How do you grip a surface that offers so few side chains? This site on large ribosomal subunit protein uL11c, from flowering plants (Mesangiospermae), is rich in glycine and proline and has no charged side chains. A binder has to work largely with proline rings, exposed backbone and a few hydrophobic groups. All structures and binding effects described here are computed predictions, not measurements.

Target sequence: KVKPIKDNWSLGAVVGMIKLALEAGKATPAPPVGPALGSKGVNIMAFCKDYNARTADKAGYVIPVEITVYDDKSFTFILKTPPASVLLIKAAGVEKGSKDPKMEKVGKVTIEQLRAIAAEKLPDLNCTTIESAMRVIAGTAANMGIEVDPPVLEPKKKEIL

Starting binder, a helical minibinder of 76 residues: SERMLRRMRDAARRELRRMRRRVARSSGPEARETARILRFVDSMLNQAERRIDQGDFDDALNKLGQIFDIFEYLQQ

Predicted complex (target, then binder):
Amino acid sequence: KVKPIKDNWSLGAVVGMIKLALEAGKATPAPPVGPALGSKGVNIMAFCKDYNARTADKAGYVIPVEITVYDDKSFTFILKTPPASVLLIKAAGVEKGSKDPKMEKVGKVTIEQLRAIAAEKLPDLNCTTIESAMRVIAGTAANMGIEVDPPVLEPKKKEIL
Amino acid sequence: SERMLRRMRDAARRELRRMRRRVARSSGPEARETARILRFVDSMLNQAERRIDQGDFDDALNKLGQIFDIFEYLQQ
């Protein structure tokens, strides 16, 4: 069984936690991964393979990971999402947001890219619909000078009824 | 056993030296990454040797096993 059984806590005793920021798909035994995990006796290559498999679709991002180490030297880990500003910069292909007029011409993302970012961030946002999440992410993009193409602008009225 | 662990240590040290010589003749980002990994392996091998000397054979075996896992990864 892949998840812990509640009536047996002997395998769930946490003895440590490791926090790393790793490029997606590029975990190797080199520092910082090898020394951090090796000091706890954790299987380094097992982590690298699992992390790389789980982040294969996120190439180009640095993914924060929290690794929980148990007293039998097994581990679990969770992947945290980057901030929306980082996701937007990567999608638009720029290094930084606008340093001039904050509303202008630093880069573009497609509405499909915006939707994907919003979907990924939705659990972290204080909203319940993808449309609301998209508006939040679009606001962040605007503050950075990143345009959405086509714009996420709802017409003020559409129903003719 | 201690004798088995010291044989594993000797084998690992031979393989480490061989790989370090190969990477020293190479250049580029892959060679640099491999060199970083091999420096970590060297450190872990020294730790395993100390554990053998101290009689901590379970920890030594864990470290040596991981070293050979890393060698396998580097040969892919």
């Amino acid at each position: 069984k892949v998840k812990p059984i509640k009536d047996n806590w002997s395998l769930g005793a946490v003895v440590g936690m490791i926090k790393l920021a790793l490029e997606a798909g590029k975990a190797t035994p080199a520092p910082p991964v090898g020394p951090a995990l090796g000091s706890k006796g954790v299987n380094i290559m097992a982590f690298c393979k699992d992390y790389n498999a789980r982040t294969a679709d996120k190439a180009g991002y640095v993914i924060p990971v929290e690794i929980t180490v148990y007293d039998d030297k097994s581990f679990t880990f969770i992947l945290k999402t980057p901030p929306a500003s980082v996701l937007l910069i990567k999608a638009a292909g720029v290094e930084k947001g606008s340093k001039d007029p904050k509303m202008e011409k630093v880069g573009k993302v497609t509405i499909e890219q915006l939707r994907a970012i919003a979907a990924e961030k939705l659990p972290d946002l204080n909203c319940t619909t993808i449309e609301s999440a998209m508006r939040v992410i679009a606001g962040t993009a605007a503050n950075m000078g990143i345009e959405v193409d086509p714009p996420v602008l709802e017409p003020k009225k559409k129903e003719i009824l | 056993s201690e004798r088995m662990l010291r044989r594993m240590r000797d084998a690992a040290r031979r393989e480490l030296r061989r790989m370090r010589r190969r990477v020293a003749r190479s250049s580029g980002p892959e060679a640099r990454e491999t060199a970083r990994i091999l420096r970590f392996v060297d450190s872990m091998l020294n730790q395993a040797e100390r554990r053998i000397d101290q009689g901590d054979f379970d920890d030594a075996l864990n470290k040596l096993g991981q070293i050979f896992d890393i060698f396998e990864y580097l040969q892919q």

The binder meets the site with helices 2 and 3. Every mutation is in the binder, and each trial starts from the best design so far, the incumbent.

## Trial 1: I37->A

I37, on helix 2, rests against target loop residues P29 and A30. Judged against the incumbent, I37->A confers greatly diminished predicted binding. No reliable pose emerges, probably because a lone methyl cannot cover the loop as isoleucine does.

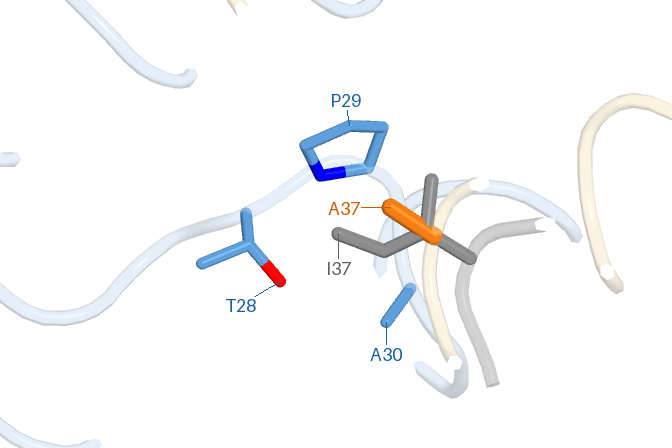
I37->A beside target T28, P29 and A30, with the old side chain gray, the new one orange and target residues blue. Each close-up shows one of several predicted models, with close polar atoms joined by dashes; some don't hold up in repeat predictions, and the text doesn't count them.

## Trial 2: F40->M

F40, on helix 2, lies over target G34, P35 and I44. Summary for F40->M: a large predicted setback. The binder's placement becomes uncertain, which suggests that a flexible hydrophobic chain cannot replace a flat ring against glycine and proline.

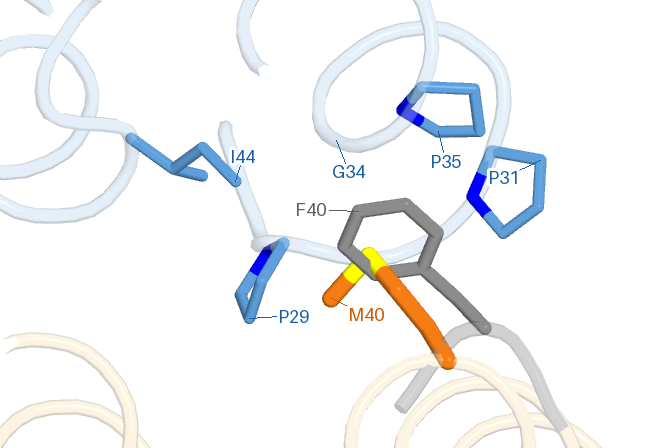
F40->M with target P29, P31, G34, P35 and I44.

## Trial 3: Q66->H

Q66, on helix 3, hydrogen bonds to the backbone of target V42 and I44 and touches N43 and I44. With Q66->H, predicted binding weakens sharply. There is no dependable complex to inspect, but the rigid imidazole may be unable to reproduce the amide's bonding geometry.

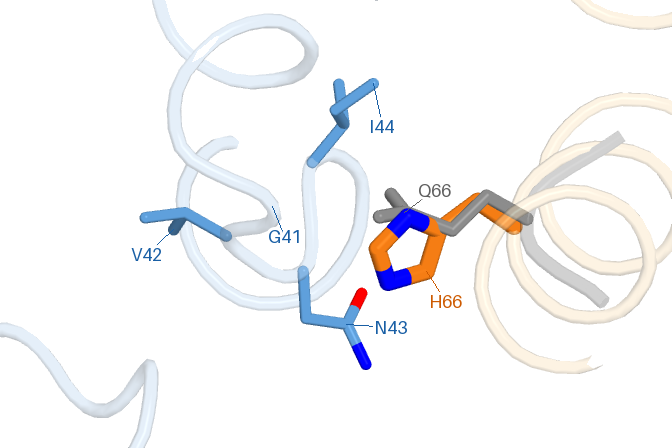
Q66->H with target G41, V42, N43 and I44.

## Trial 4: F40->S

Serine replaces the ring that covers target G34, P35 and I44. Against the incumbent, F40->S gives much weaker modelled binding. The binder finds no settled position, plausibly because a small polar side chain leaves this nonpolar patch uncovered.

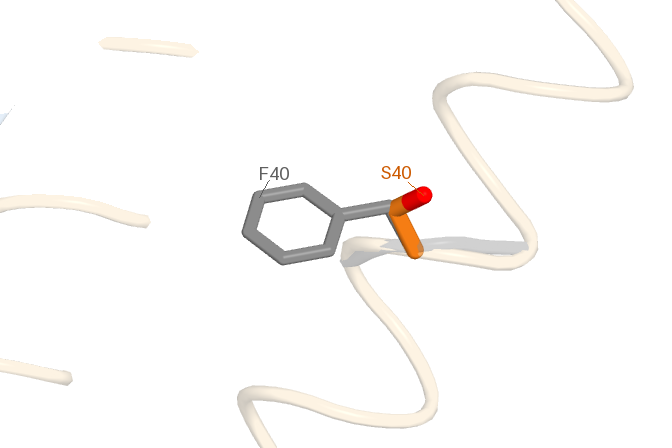
F40->S, with the old binder laid onto the new pose and no target residue close enough to draw.

## Trial 5: F40->Y + D69->P

F40 contacts target G34, P35 and I44, while binder D69, on helix 3, leans on target M45. Summary for the pair: a major predicted setback, with no trustworthy pose. Proline could distort helix 3, and the tyrosine hydroxyl could be costly to bury, but this trial cannot separate the two.

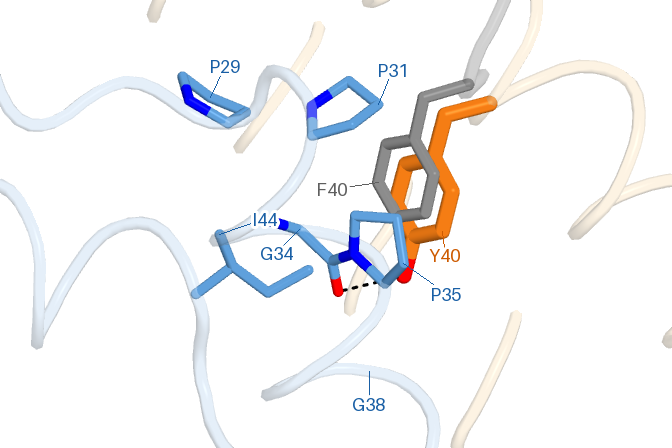
F40->Y with target P29, P31, G34, P35, G38 and I44.

## Trial 6: F40->Y + I70->V

The same tyrosine now accompanies a shortening of I70, which sits on helix 3 against target P29 and M45. With F40->Y + I70->V, predicted binding falls steeply and the docking is uncertain. Tyrosine is common to both pairs and therefore suspect, although lost packing at position 70 could also explain this result.

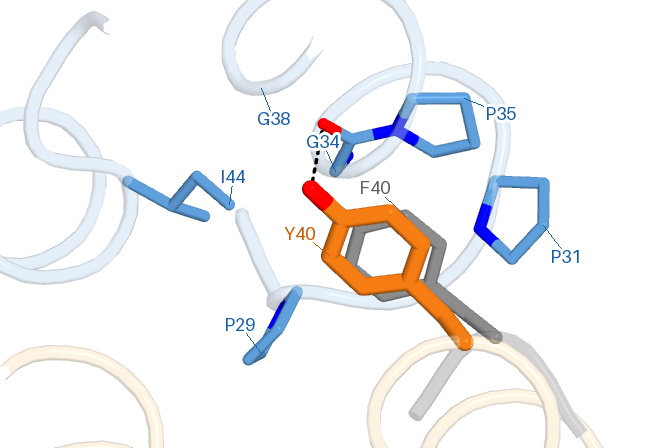
F40->Y in this pair, with target P29, P31, G34, P35, G38 and I44.

## Trial 7: I70->K

This time I70, the partner of target P29 and M45, changes alone. Relative to the incumbent, I70->K confers far poorer predicted binding. No clear binding mode survives, likely because lysine brings a charge into a hydrophobic contact.

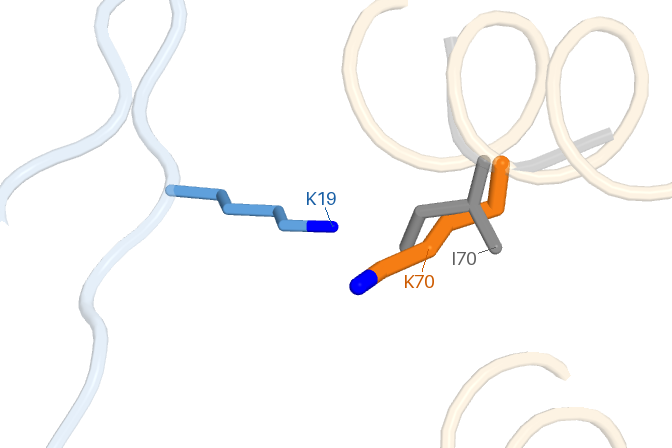
I70->K near target K19, with the old binder laid onto the new pose.

## Trial 8: R36->Y

R36, on helix 2, lies along target A30 and hydrogen bonds to the backbone of P31. Summary for R36->Y: a large computed setback. The pose is unresolved; presumably a stiff ring cannot match arginine's way of packing with its stem while donating a hydrogen bond from its tip.

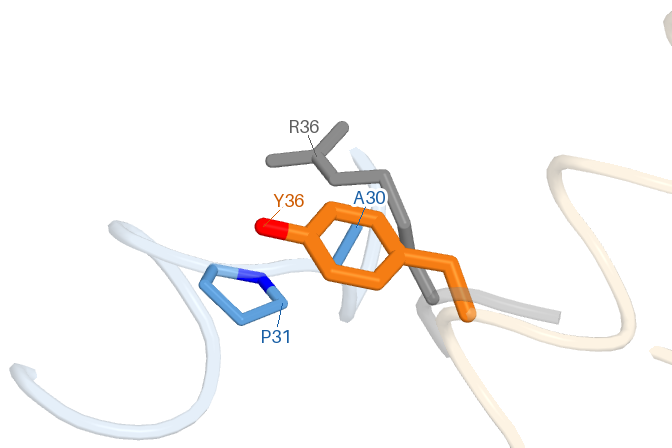
R36->Y with target A30 and P31.

## Trial 9: N62->H

N62, on helix 3, only grazes target G41. With N62->H, predicted binding holds about steady. Histidine makes a hydrogen bond to the backbone of G41, but this brings no clear benefit, and the starting design remains the incumbent.

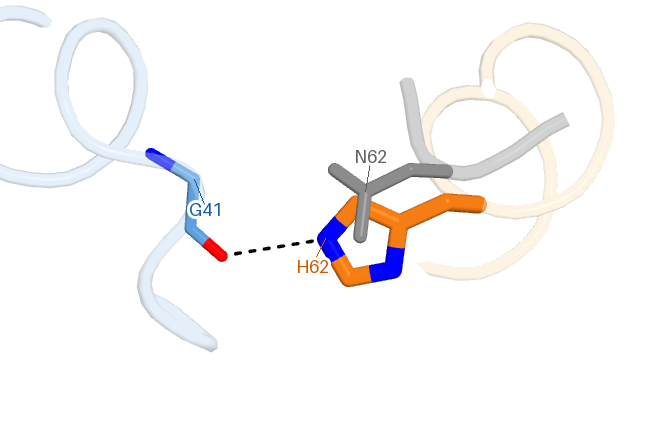
N62->H with target G41.

## Trial 10: E33->S

E33, on helix 2, hydrogen bonds to target T28. Judged against the incumbent, E33->S confers diminished predicted binding. The binder is no longer placed with confidence, and serine is probably too short to reach the threonine.

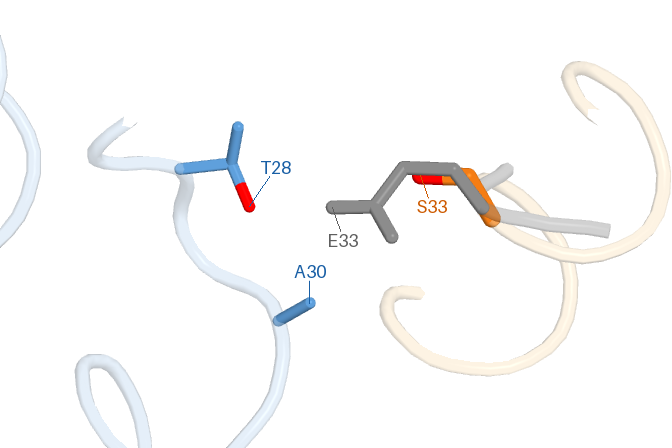
E33->S with target T28 and A30.

## Trial 11: T34->A

Binder T34, on helix 2, has no persistent contact with the target. Summary for T34->A: a predicted improvement, and the new incumbent. Alanine makes no lasting contact either, so contacts do not explain the gain. One possibility is that alanine, a better helix former than threonine, steadies the stretch carrying E33, R36 and I37.

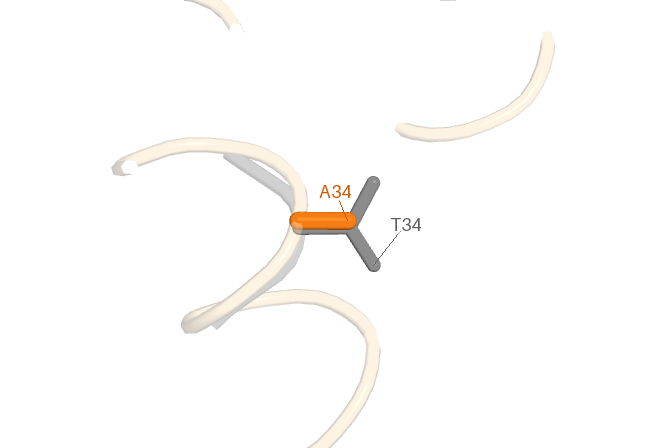
T34->A, with no target residue close enough to draw.

## Trial 12: N62->H

In the design carrying A34, N62 brushes target G41 and K73. With N62->H, predicted binding weakens, so asparagine stays. Histidine again bonds to the backbone of G41, and again without benefit, perhaps because shedding water offsets the bond. The contacts leave unclear why it fares worse in this background.

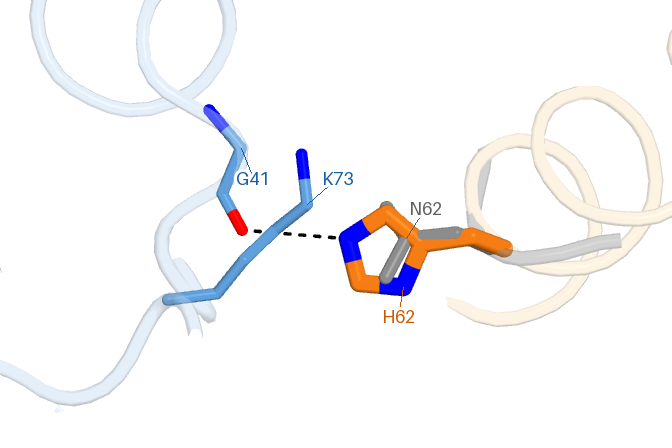
N62->H with target G41 and K73.

## Trial 13: R36->L

Leucine replaces the arginine that touches target A30 and bonds to the backbone of P31. Against the incumbent, R36->L gives greatly reduced modelled binding. Leucine merely skims P31, and a new contact between binder Y73 and target T28 does not compensate. As with tyrosine, the likely loss is arginine's combination of reach and hydrogen bonding.

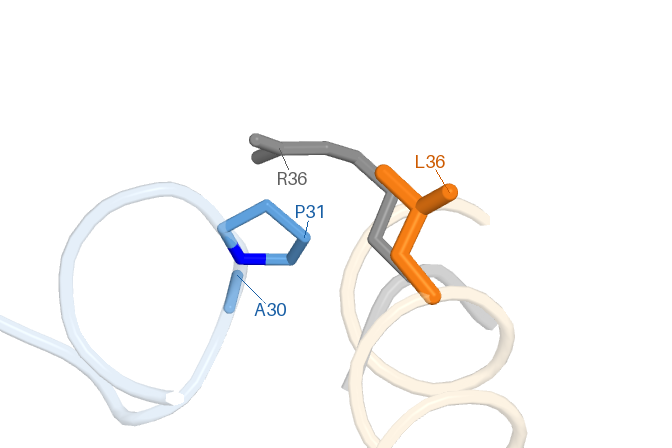
R36->L with target A30 and P31.

## Trial 14: Q66->N

In the incumbent, Q66 bonds to the backbone of target V42 and I44 and rests on N43. Summary for Q66->N: a predicted improvement, carried forward alongside A34. Asparagine keeps both backbone bonds and now packs against target I44, while binder N62 gains packing and a backbone hydrogen bond at target G41. The same amide on a stem one carbon shorter may let helix 3 settle closer to the loop.

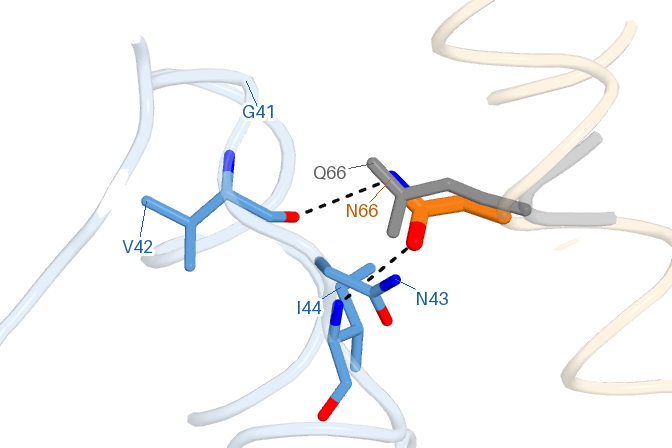
Q66->N with target G41, V42, N43 and I44.

## Trial 15: N66->V

N66 holds the backbone of target V42 and I44 and also packs against I44. With N66->V, predicted binding drops drastically, leaving no convincing pose. Valine's side chain cannot hydrogen bond, which, together with the histidine result, suggests that this position needs an amide.

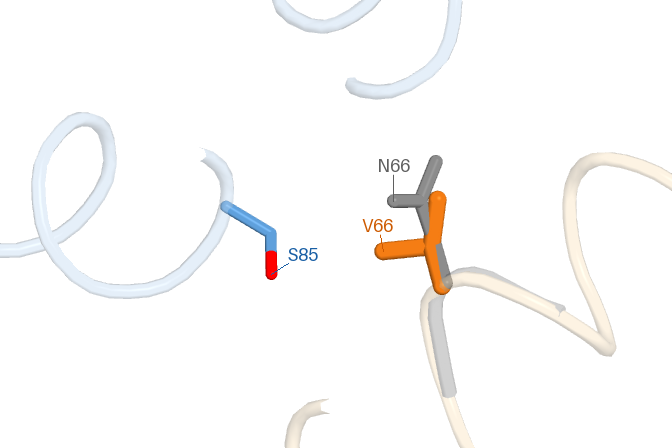
N66->V near target S85, with the old binder laid onto the new pose.

## Trial 16: R20->M

R20 sits on helix 1 and has no regular partner on the target. Compared with the incumbent, R20->M confers essentially no change in predicted binding and is not adopted here. Methionine does not engage the target either, as expected for a position outside the interface.

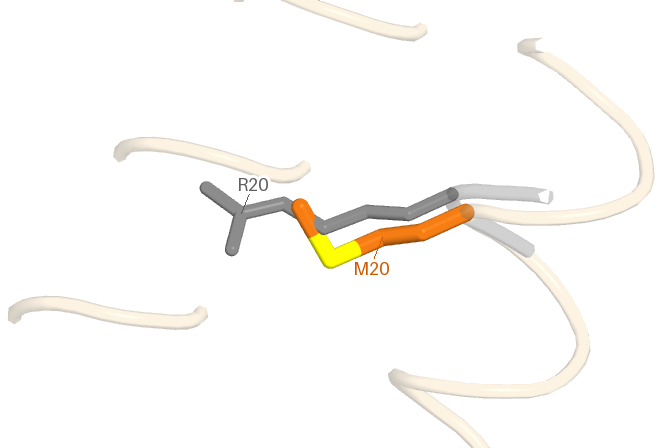
R20->M, with no target residue close enough to draw.

## Trial 17: R20->M + M44->F

The same helix 1 mutation is paired with one at binder M44, on helix 2, which touches target I44. Summary for the pair: a predicted improvement, and both are kept. M20 still makes no stable contact, while F44 now lies on target G38. Since R20->M alone is neutral, phenylalanine is the likelier cause, although it is not tried by itself. Glycine leaves the target helix's backbone exposed, which should suit a flat ring.

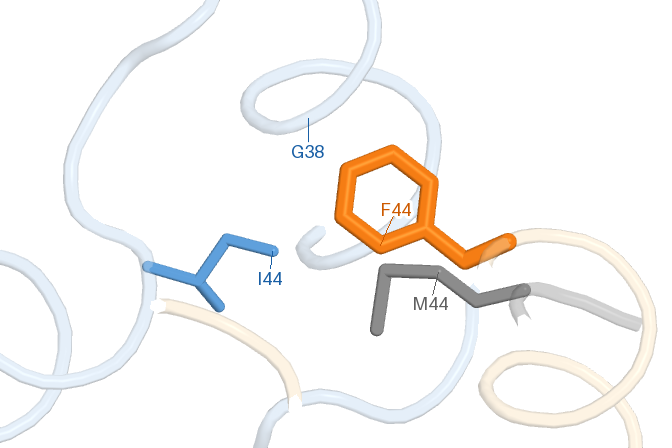
M44->F with target G38 and I44.

## What this target wants

The best design overall carries R20->M + T34->A + M44->F + Q66->N. It is predicted to bind far better than the start, and its interface is modelled with confidence.

Final sequence: SERMLRRMRDAARRELRRMMRRVARSSGPEAREAARILRFVDSFLNQAERRIDQGDFDDALNKLGNIFDIFEYLQQ

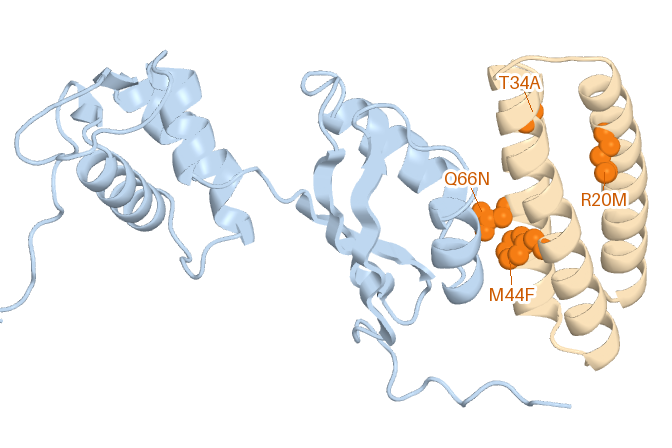
The final complex, with the target pale blue, the binder pale orange and side chains that differ from the start as orange spheres.

The predictions favor nonpolar side chains shaped to the target's glycines and prolines. On helix 2, that means F40 over target G34, P35 and I44, I37 on target P29 and A30, and probably F44 on target G38. On helix 3, I70 and Y73 cover target P29 and M45, and D69 also touches M45, though Y73 is never varied and D69 never alone.

Around this core, they favor polar groups of matching reach, mostly bonded to backbone. Long R36 reaches target P31, E33 reaches target T28, and the short amides N62 and N66 meet the target loop from G41 to I44. Alanine is preferred to threonine at binder position 34, possibly for helix stability.

The predictions argue against shrinking E33 or I37, removing the ring of F40, putting lysine at 70, or giving up the arginine at 36 or the amide at 66. Histidine at 62 offers no gain despite its hydrogen bond. Tyrosine at 40, proline at 69 and valine at 70 deserve caution too, although the evidence against them comes only from paired mutations.